Fitting a minibinder to an archaeal Hsp90 activator homologue

How can a small helical protein cover exposed leucine, methionine and tyrosine side chains while satisfying the polar groups around them? That is the problem posed by this site on the Activator of Hsp90 ATPase homologue 1/2-like C-terminal domain-containing protein from Candidatus Heimdallarchaeota archaeon LC_3.

Target sequence: MYEMIQEITIESNINNVYDALVEEEQLTQWWTHSVKTKPVIGSTSEFGFYGGQVVFKMTVIDLKKPKSVQWECVGGLPEWVDTKLSFTLKEHENRTVLRFKHLNWKSTENLFGMVNHSWALYLKSLKDFIETGTGAPNTT

Starting binder, 73 residues: SKDEIISRLARETVREVMRQKREAGKPMSREELVYRLITLFYKRLRENGLGFLPLQEKQRAYKVLFREFDAAQ

Here is the predicted structure of the unmutated complex.
């Protein structure tokens, strides 16, 4: 099994970063305009892309406020099923270090590289949203 | 132009995936069709020097892909 690992520093306190990861209205500002989610373990979140041509269905599997959020993909694209998204946060002074993982990939030969590159861009979008109020979400 | 290349690759990708669908011995789910479209399109973009696109251009390229797919059905 393979994983992507990325780390960014966001110039904001840990609670602001955590809220941007779990609140439906904030997720629409940095990731995609098409979000349905509740911060409840066991609930299924939906994240839509490409005009709804892809809708990732993600079960919330961890909510340890303010330090950890995880989802497990249960639908959307075959290669994504059973993969996990993991966001872990550590605060140092008035900055937050976010460590991101996309776990449980079965192959690196198909969509892995594109998805890895896209996560770098969306994590930049998250940073920009929190620090300036403006992200770059998927707009379909 | 980049847009002309993207449009051509989108049409060619749809044509190939539709061929695969016709030659399959069983009905192919929508999720499998979309997966094949995205995967093959990404491969062809990469082979043509377009493996990296900014998010806005990527969104636009995949909208072209799915517009071509809709037209082919």
């Amino acid at each position: 099994m393979y994983e992507m690992i990325q780390e960014i520093t966001i110039e904001s306190n840990i609670n602001n970063v955590y809220d941007a990861l779990v609140e439906e209205e904030q997720l629409t500002q940095w990731w995609t305009h098409s979000v349905k989610t509740k911060p409840v373990i066991g609930s299924t979140s939906e994240f839509g892309f490409y005009g709804g041509q892809v809708v990732f269905k993600m079960t919330v599997i961890d909510l340890k406020k303010p330090k950890s959020v995880q989802w497990e993909c249960v639908g959307g694209l075959p290669e994504w099923v059973d993969t996990k998204l993991s966001f872990t946060l550590k605060e140092h002074e008035n900055r937050t270090v976010l460590r991101f993982k996309h776990l449980n990939w079965k192959s690196t030969e198909n969509l892995f590289g594109m998805v890895n590159h896209s996560w770098a861009l969306y994590l930049k979008s998250l940073k920009d949203f929190i620090e300036t109020g403006t992200g770059a979400p998927n707009t379909t | 132009s980049k847009d002309e290349i993207i449009s051509r690759l989108a049409r060619e990708t749809v044509r190939e995936v539709m061929r695969q669908k016709r030659e399959a011995g069983k009905p192919m789910s929508r999720e499998e069709l979309v997966y094949r479209l995205i995967t093959l399109f990404y491969k062809r973009l990469r082979e043509n020097g377009l493996g990296f696109l900014p998010l806005q251009e990527k969104q636009r390229a995949y909208k072209v892909l799915f517009r071509e797919f809709d037209a082919a059905q």

The binder meets the site mainly through its second and third helices. Every structure and outcome here comes from a computational prediction, and nothing has been measured in a laboratory. Each trial makes substitutions in the current lead, the best binder so far, and is compared with it.

Problem 1. Binder Tyr35 lies against target Pro78 and Leu111 and hydrogen-bonds to Glu79. Binder Tyr42 touches target Met114, while Arg60 has no lasting contact. What does Y35S+Y42W+R60Q do?

Solution. The modelled interface deteriorates, so the starting design stays. Ser35 only grazes the target, Trp42 still meets Met114, and Gln60 remains free. No single substitution can be blamed.

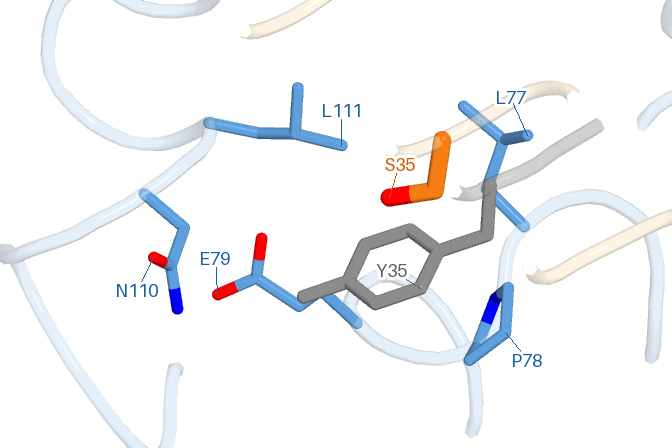
Y35S near target Pro78, Glu79 and Leu111, with the old side chain gray, the new one orange and target residues blue. These views use one predicted model apiece and draw its polar contacts as dashes; some don't hold up in repeat predictions, and the text doesn't count them.

Problem 2. On helix 3, Lys58 hydrogen-bonds to target Ser118, Lys63 rests on target Thr140, and Asp70 brushes target Gln53. How does K58W+K63A+D70R fare?

Solution. It is computed to be favorable and becomes the current lead. Trp58 covers target Met114, Ala63 still reaches Thr140, and Arg70 settles against Gln53. Burying methionine under a broad ring may outweigh the lost hydrogen bond, though the three substitutions are not separated.

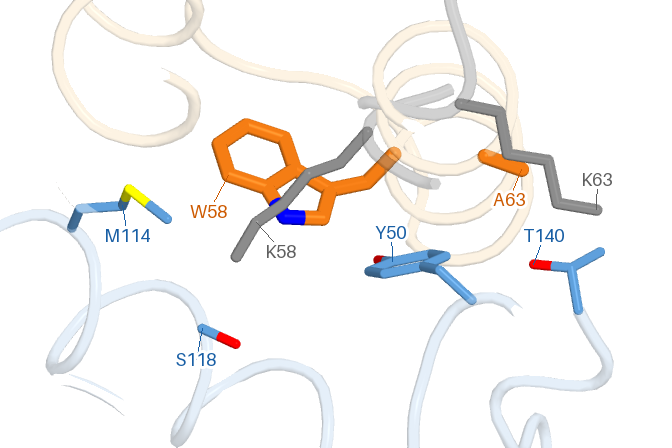
K58W+K63A with target Met114, Ser118 and Thr140.

Problem 3. Binder Glu31 and, faintly, Glu32 touch target Pro78. Binder Tyr42 meets target Met114, and Phe66 lies on target Tyr50, Gln53 and Val54. What follows from E31R+E32L+Y42K+F66D?

Solution. The set is predicted to be very harmful and is dropped. The binder cannot be placed reliably, so its contacts are unknown. Putting charges where two rings covered nonpolar surface is a plausible cause.

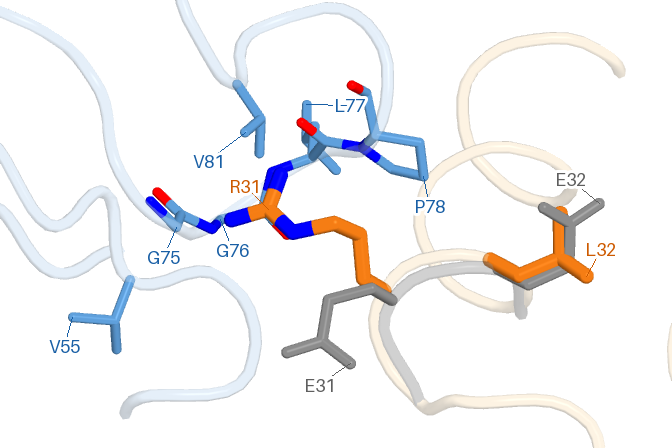
E31R+E32L laid onto the earlier pose, near target Gly76, Leu77 and Pro78.

Problem 4. Binder Phe66 spans target Tyr50, Gln53 and Val54, and its backbone hydrogen-bonds to Gln53. What about F66L alone?

Solution. The modelled interface deteriorates sharply, and Phe66 stays. Leucine keeps Tyr50 and Gln53 but loses Val54 and the hydrogen bond. The site apparently needs the ring's reach as well as its nonpolar character.

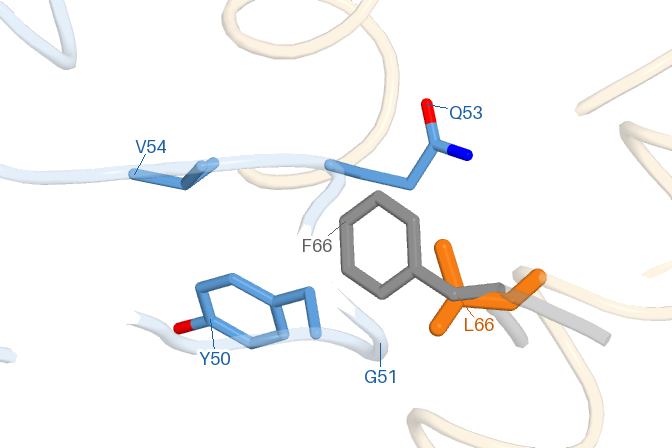
F66L with target Tyr50, Gln53 and Val54.

Problem 5. Leu55, on binder helix 3, nestles among target Leu121, Tyr122 and Ala136. How does L55F compare?

Solution. It is predicted to weaken binding and is set aside. Phe55 keeps those partners, but binder Phe52 loses its packing against target His117, and binder Gln59 its bond to target Pro137. The larger ring may displace its neighbors.

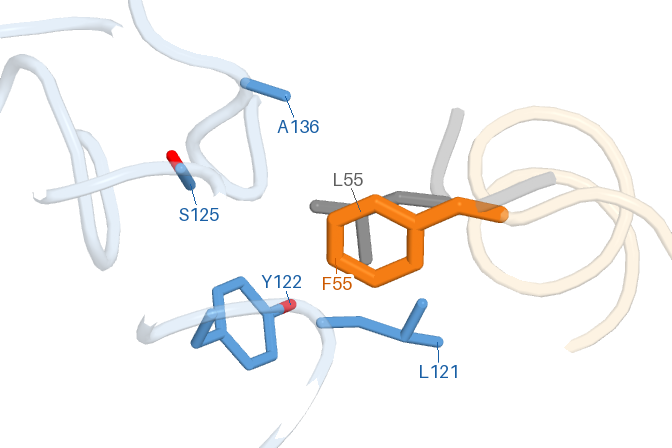
L55F with target Leu121, Tyr122 and Ala136.

Problem 6. Binder Tyr62, also on helix 3, leans on target Tyr50. What happens when Y62F removes its hydroxyl?

Solution. The change is predicted to be harmless, with no gain, so Tyr62 remains. Phe62 meets Tyr50 too, suggesting that the hydroxyl adds little.

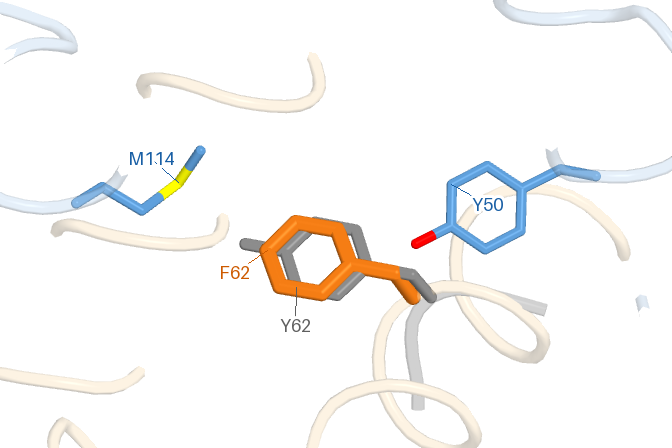
Y62F with target Tyr50 and Met114.

Problem 7. In the binder's loop, Phe52 touches target His117. Binder Gln59 hydrogen-bonds to target Tyr122 and the backbone of Ala136 and Pro137, while Phe69 skims target Gln53. What does F52N+Q59H+F69W bring?

Solution. The trio is computed to be unfavorable and is discarded. Asn52 and Trp69 make only faint contact. His59 keeps the Tyr122 bond but loses both backbone bonds, which may account for the decline.

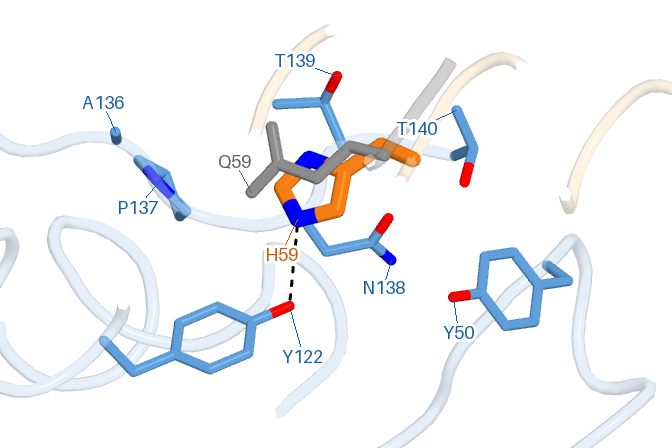
Q59H with target Tyr122, Ala136, Pro137 and Asn138.

Problem 8. Binder Glu31 touches target Pro78, and Thr39 target Leu111. Binder Leu55 and Gln59 engage the region around target Tyr122 and Ala136. How does E31R+T39V+L55T+Q59S fare?

Solution. Binding is predicted to weaken, so the current lead stands. Arg31 makes little contact, Val39 adds target Asn110, and Thr55 bonds to Ala136. Ser59 bonds only to target Asn138, and is perhaps too short to replace glutamine's network.

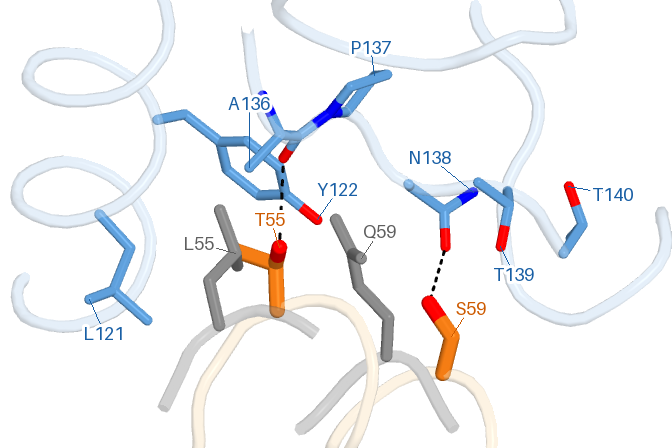
L55T+Q59S with target Leu121, Tyr122, Ala136 and Asn138.

Problem 9. Binder Leu9, on helix 1, has no stable target partner. Tyr35 covers target Pro78, Glu79 and Leu111, and Tyr62 meets target Tyr50. What does L9A+Y35S+Y62K do?

Solution. It is computed to be highly unfavorable and is rejected. No dependable binding arrangement emerges. A charge beside Tyr50 or a loosened binder core could be responsible, but both are guesses.

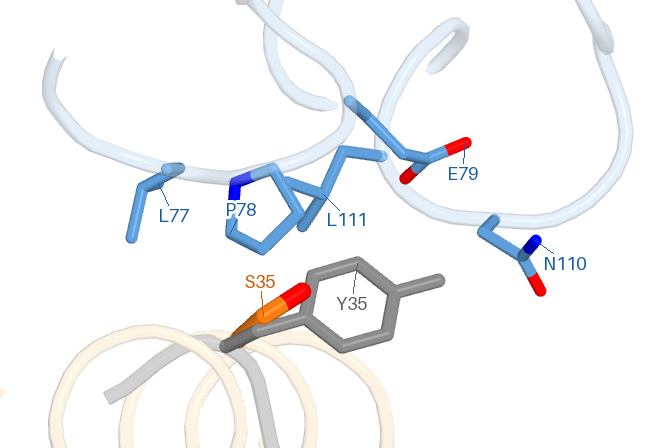
Y35S with target Pro78, Glu79 and Leu111.

Problem 10. Binder Tyr35 still covers that patch and hydrogen-bonds to target Glu79. What does Y35S do by itself?

Solution. The modelled interface improves, giving a new current lead. Ser35 hardly reaches the patch, but binder Arg30 gains packing and a backbone bond at target Gln53, and Trp58 reaches target Leu121. Removing bulk may let the helices seat better. The earlier losses involving Y35S therefore probably reflect the accompanying substitutions or a different background.

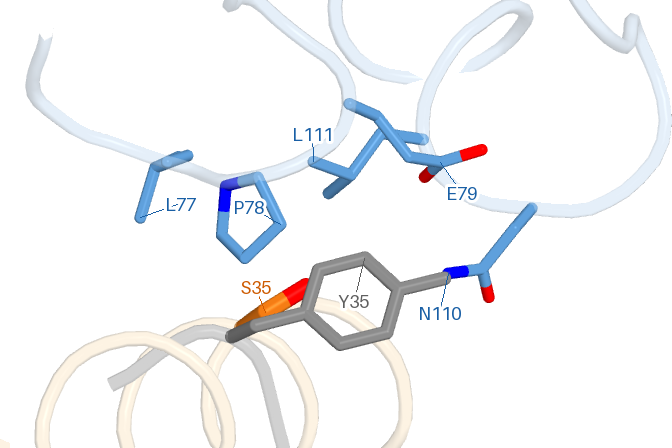
Y35S with target Leu77, Pro78, Glu79, Asn110 and Leu111.

Problem 11. Tyr42, on binder helix 2, rests on target Met114. What is the effect of Y42W?

Solution. It is computed to be neutral and is not adopted. Trp42 covers both Met114 and target His117, so there seems to be room for a larger ring but little reward.

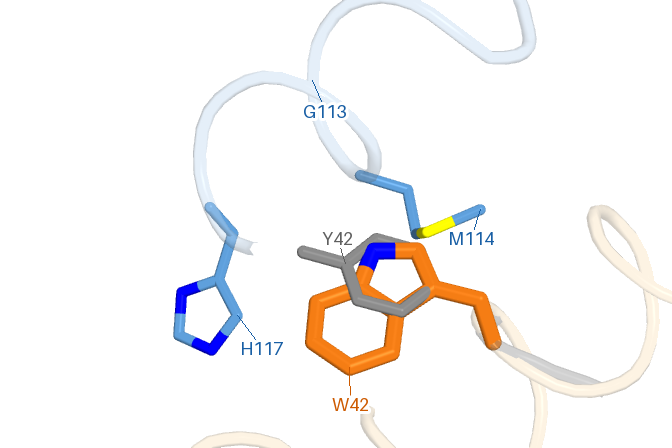
Y42W with target Met114 and His117.

Problem 12. Binder Leu55 sits against target Leu121, Tyr122 and Ala136. How does L55R compare?

Solution. It is predicted to weaken binding greatly, and leucine stays. Arg55 bonds to the target backbone at Ala136 and Pro137 but leaves Leu121, while binder Gln59 loses its Tyr122 bond. The new bonds apparently cannot repay the lost packing and the cost of partly burying a charge.

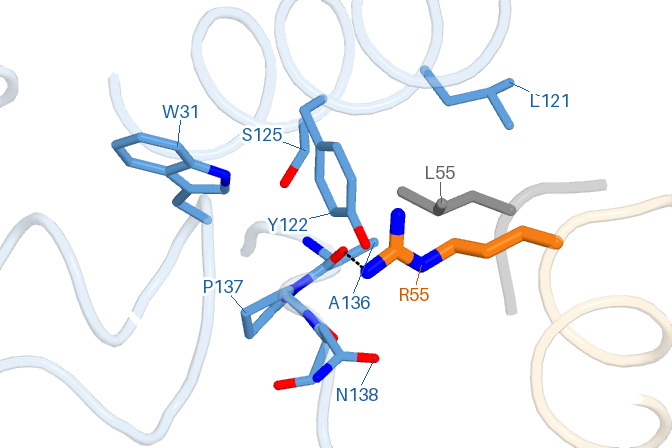
L55R with target Leu121, Tyr122, Ala136 and Pro137.

Problem 13. Binder Tyr42 covers target Met114, loop residues Gly51 and Phe52 graze target His117, and Phe69 skims target Gln53. What follows from Y42I+G51L+F52I+F69K?

Solution. The modelled interface deteriorates badly, leaving the current lead in place. Lys69 bonds to Gln53, but Ile42 scarcely reaches Met114 and both loop positions lose contact. Losing the ring at 42 or glycine's flexibility at 51 could explain this.

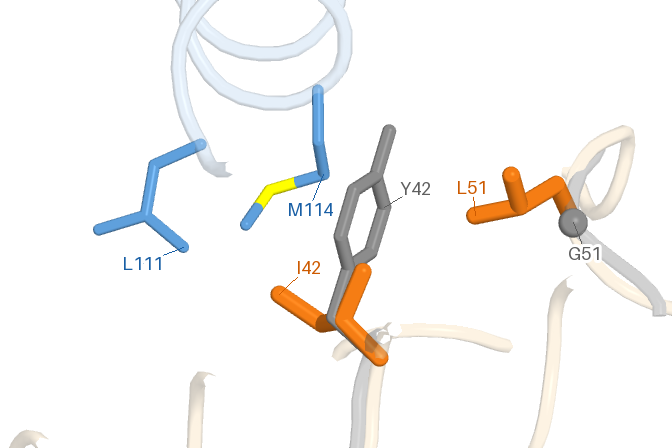
Y42I+G51L near target Leu111 and Met114, with the old binder laid onto the new pose.

Problem 14. Binder Arg30 hydrogen-bonds to target Gln53, which Phe69 brushes. Binder Thr39 meets target Asn110, and Trp58 lies on target His117 and Leu121. What does R30T+T39Q+W58I+F69S bring?

Solution. The combination is predicted to be very harmful and is dropped. Gln39 adds target Leu111, but Thr30 and Ser69 disengage, and Ile58 only skims its partners. The shorter side chains probably leave too much surface uncovered.

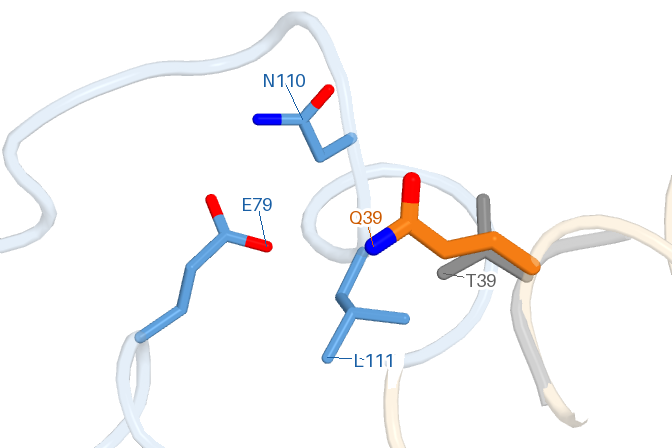
T39Q with target Glu79, Asn110 and Leu111.

Problem 15. Binder Ile5 has no regular target contact, and Ile38 meets target Leu77, Leu111 and Met114. Binder Thr39 touches target Asn110, and Phe52 grazes target His117. How does I5T+I38M+T39A+F52N fare?

Solution. It is predicted to be helpful and becomes the current lead. Met38 holds Leu77 and Met114, Ala39 and Asn52 touch lightly, and Thr5 stays clear. Binder Gln56 now reaches target Ala136, and Phe66 regains target Val54. Flexible methionine beside a small alanine may ease the fit, though credit belongs to the whole set.

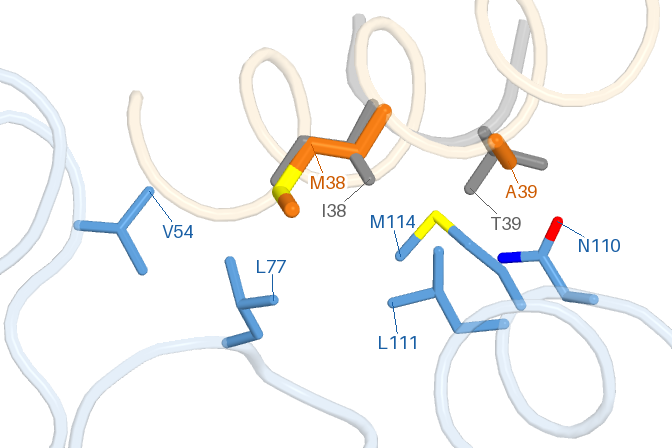
I38M+T39A with target Leu77, Asn110, Leu111 and Met114.

Problem 16. Arg30, on binder helix 2, bonds to the side chain and backbone of target Gln53. What does R30Q do?

Solution. The modelled interface is about as good as before, and Arg30 is kept. Gln30 loses those bonds, but binder Val34 and Phe69 close in on Gln53, possibly compensating.

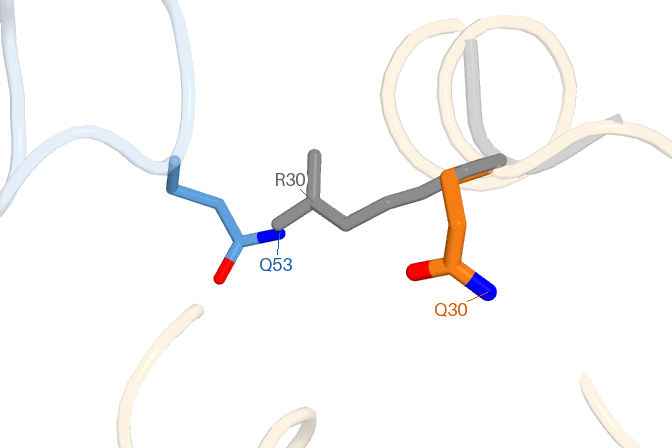
R30Q with target Gln53.

Problem 17. Binder Ser35 lightly touches the patch around target Glu79 and Leu111. In the binder's loop, Asn52 grazes target His117, and Leu53 target Leu121. What about S35Y+N52Y+L53V?

Solution. It is computed to be strongly unfavorable and is discarded. Both tyrosines press against the target, Tyr35 bonds to target Asn110, and Val53 stays marginal. However, binder Arg30 and Phe66 each lose a bond to target Gln53, consistent with bulk at 35 disturbing the fit elsewhere.

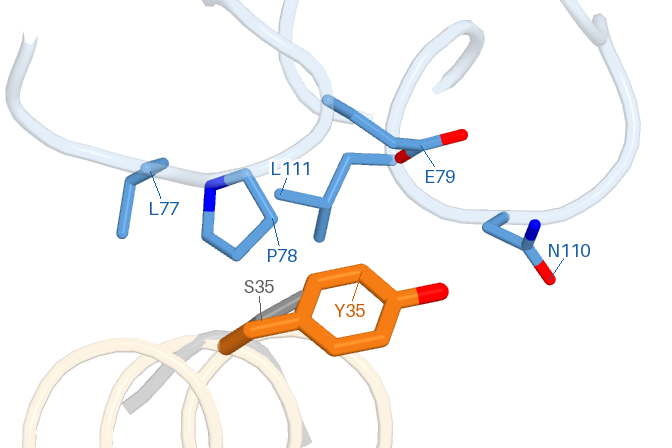
S35Y with target Glu79, Asn110 and Leu111.

Problem 18. Binder Tyr42 covers target Met114 and bonds to His117. Binder Trp58 spans target Met114 and Leu121, and Tyr62 meets target Tyr50. How does Y42W+W58Y+Y62M compare?

Solution. Predicted binding is essentially unchanged, so the current lead stands. Trp42 covers Met114 and His117, Tyr58 touches only lightly, and Met62 retains Tyr50. The larger ring at 42 may offset the smaller one at 58.

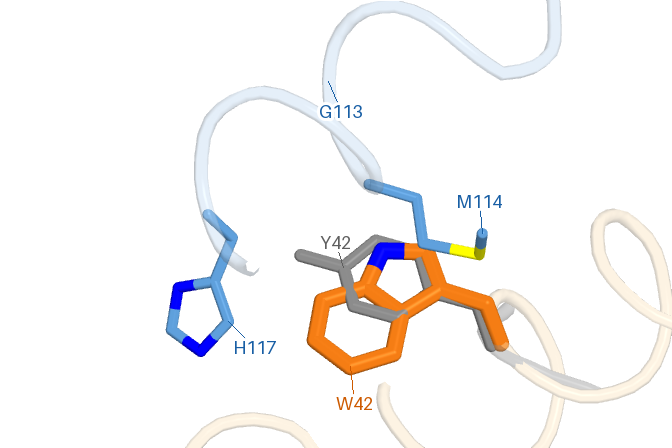
Y42W with target Gly113, Met114 and His117.

The best design comes from trial 15 and carries I5T+Y35S+I38M+T39A+F52N+K58W+K63A+D70R. Its interface is confidently modelled and is computed to be far more favorable than the starting one.

Final sequence: SKDETISRLARETVREVMRQKREAGKPMSREELVSRLMALFYKRLRENGLGNLPLQEWQRAYAVLFREFRAAQ

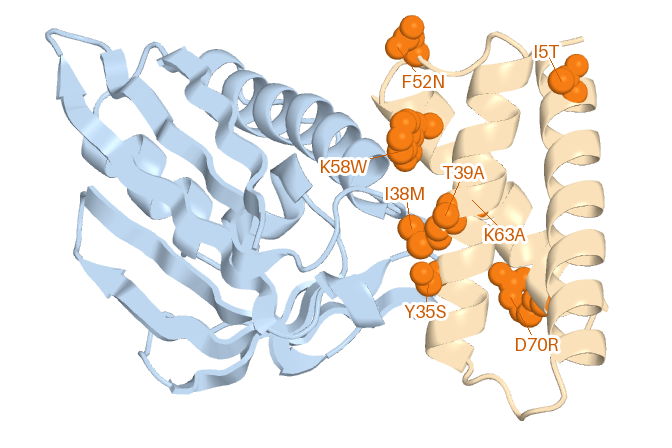
The final complex, with the target pale blue, the binder pale orange and side chains that differ from the start as orange spheres.

The predictions most clearly favor binder Phe66 against target Tyr50, Gln53 and Val54, binder Leu55 against target Leu121, Tyr122 and Ala136, and a small serine over tyrosine at binder position 35. With less certainty, because the substitutions come in groups, they favor surrounding target Met114 with binder Met38 and aromatic rings at 42 and 58, and keeping binder Gln59 to hydrogen-bond with target Tyr122 and Ala136.

Elsewhere on the binder, position 62 accepts tyrosine, phenylalanine and probably methionine against target Tyr50, and position 30 accepts arginine or glutamine. The predictions argue against shrinking Phe66, enlarging or charging Leu55 and, more tentatively, placing charges at 42, 62 or 66. Here, nonpolar side chains of the right size appear to count for more than extra hydrogen bonds.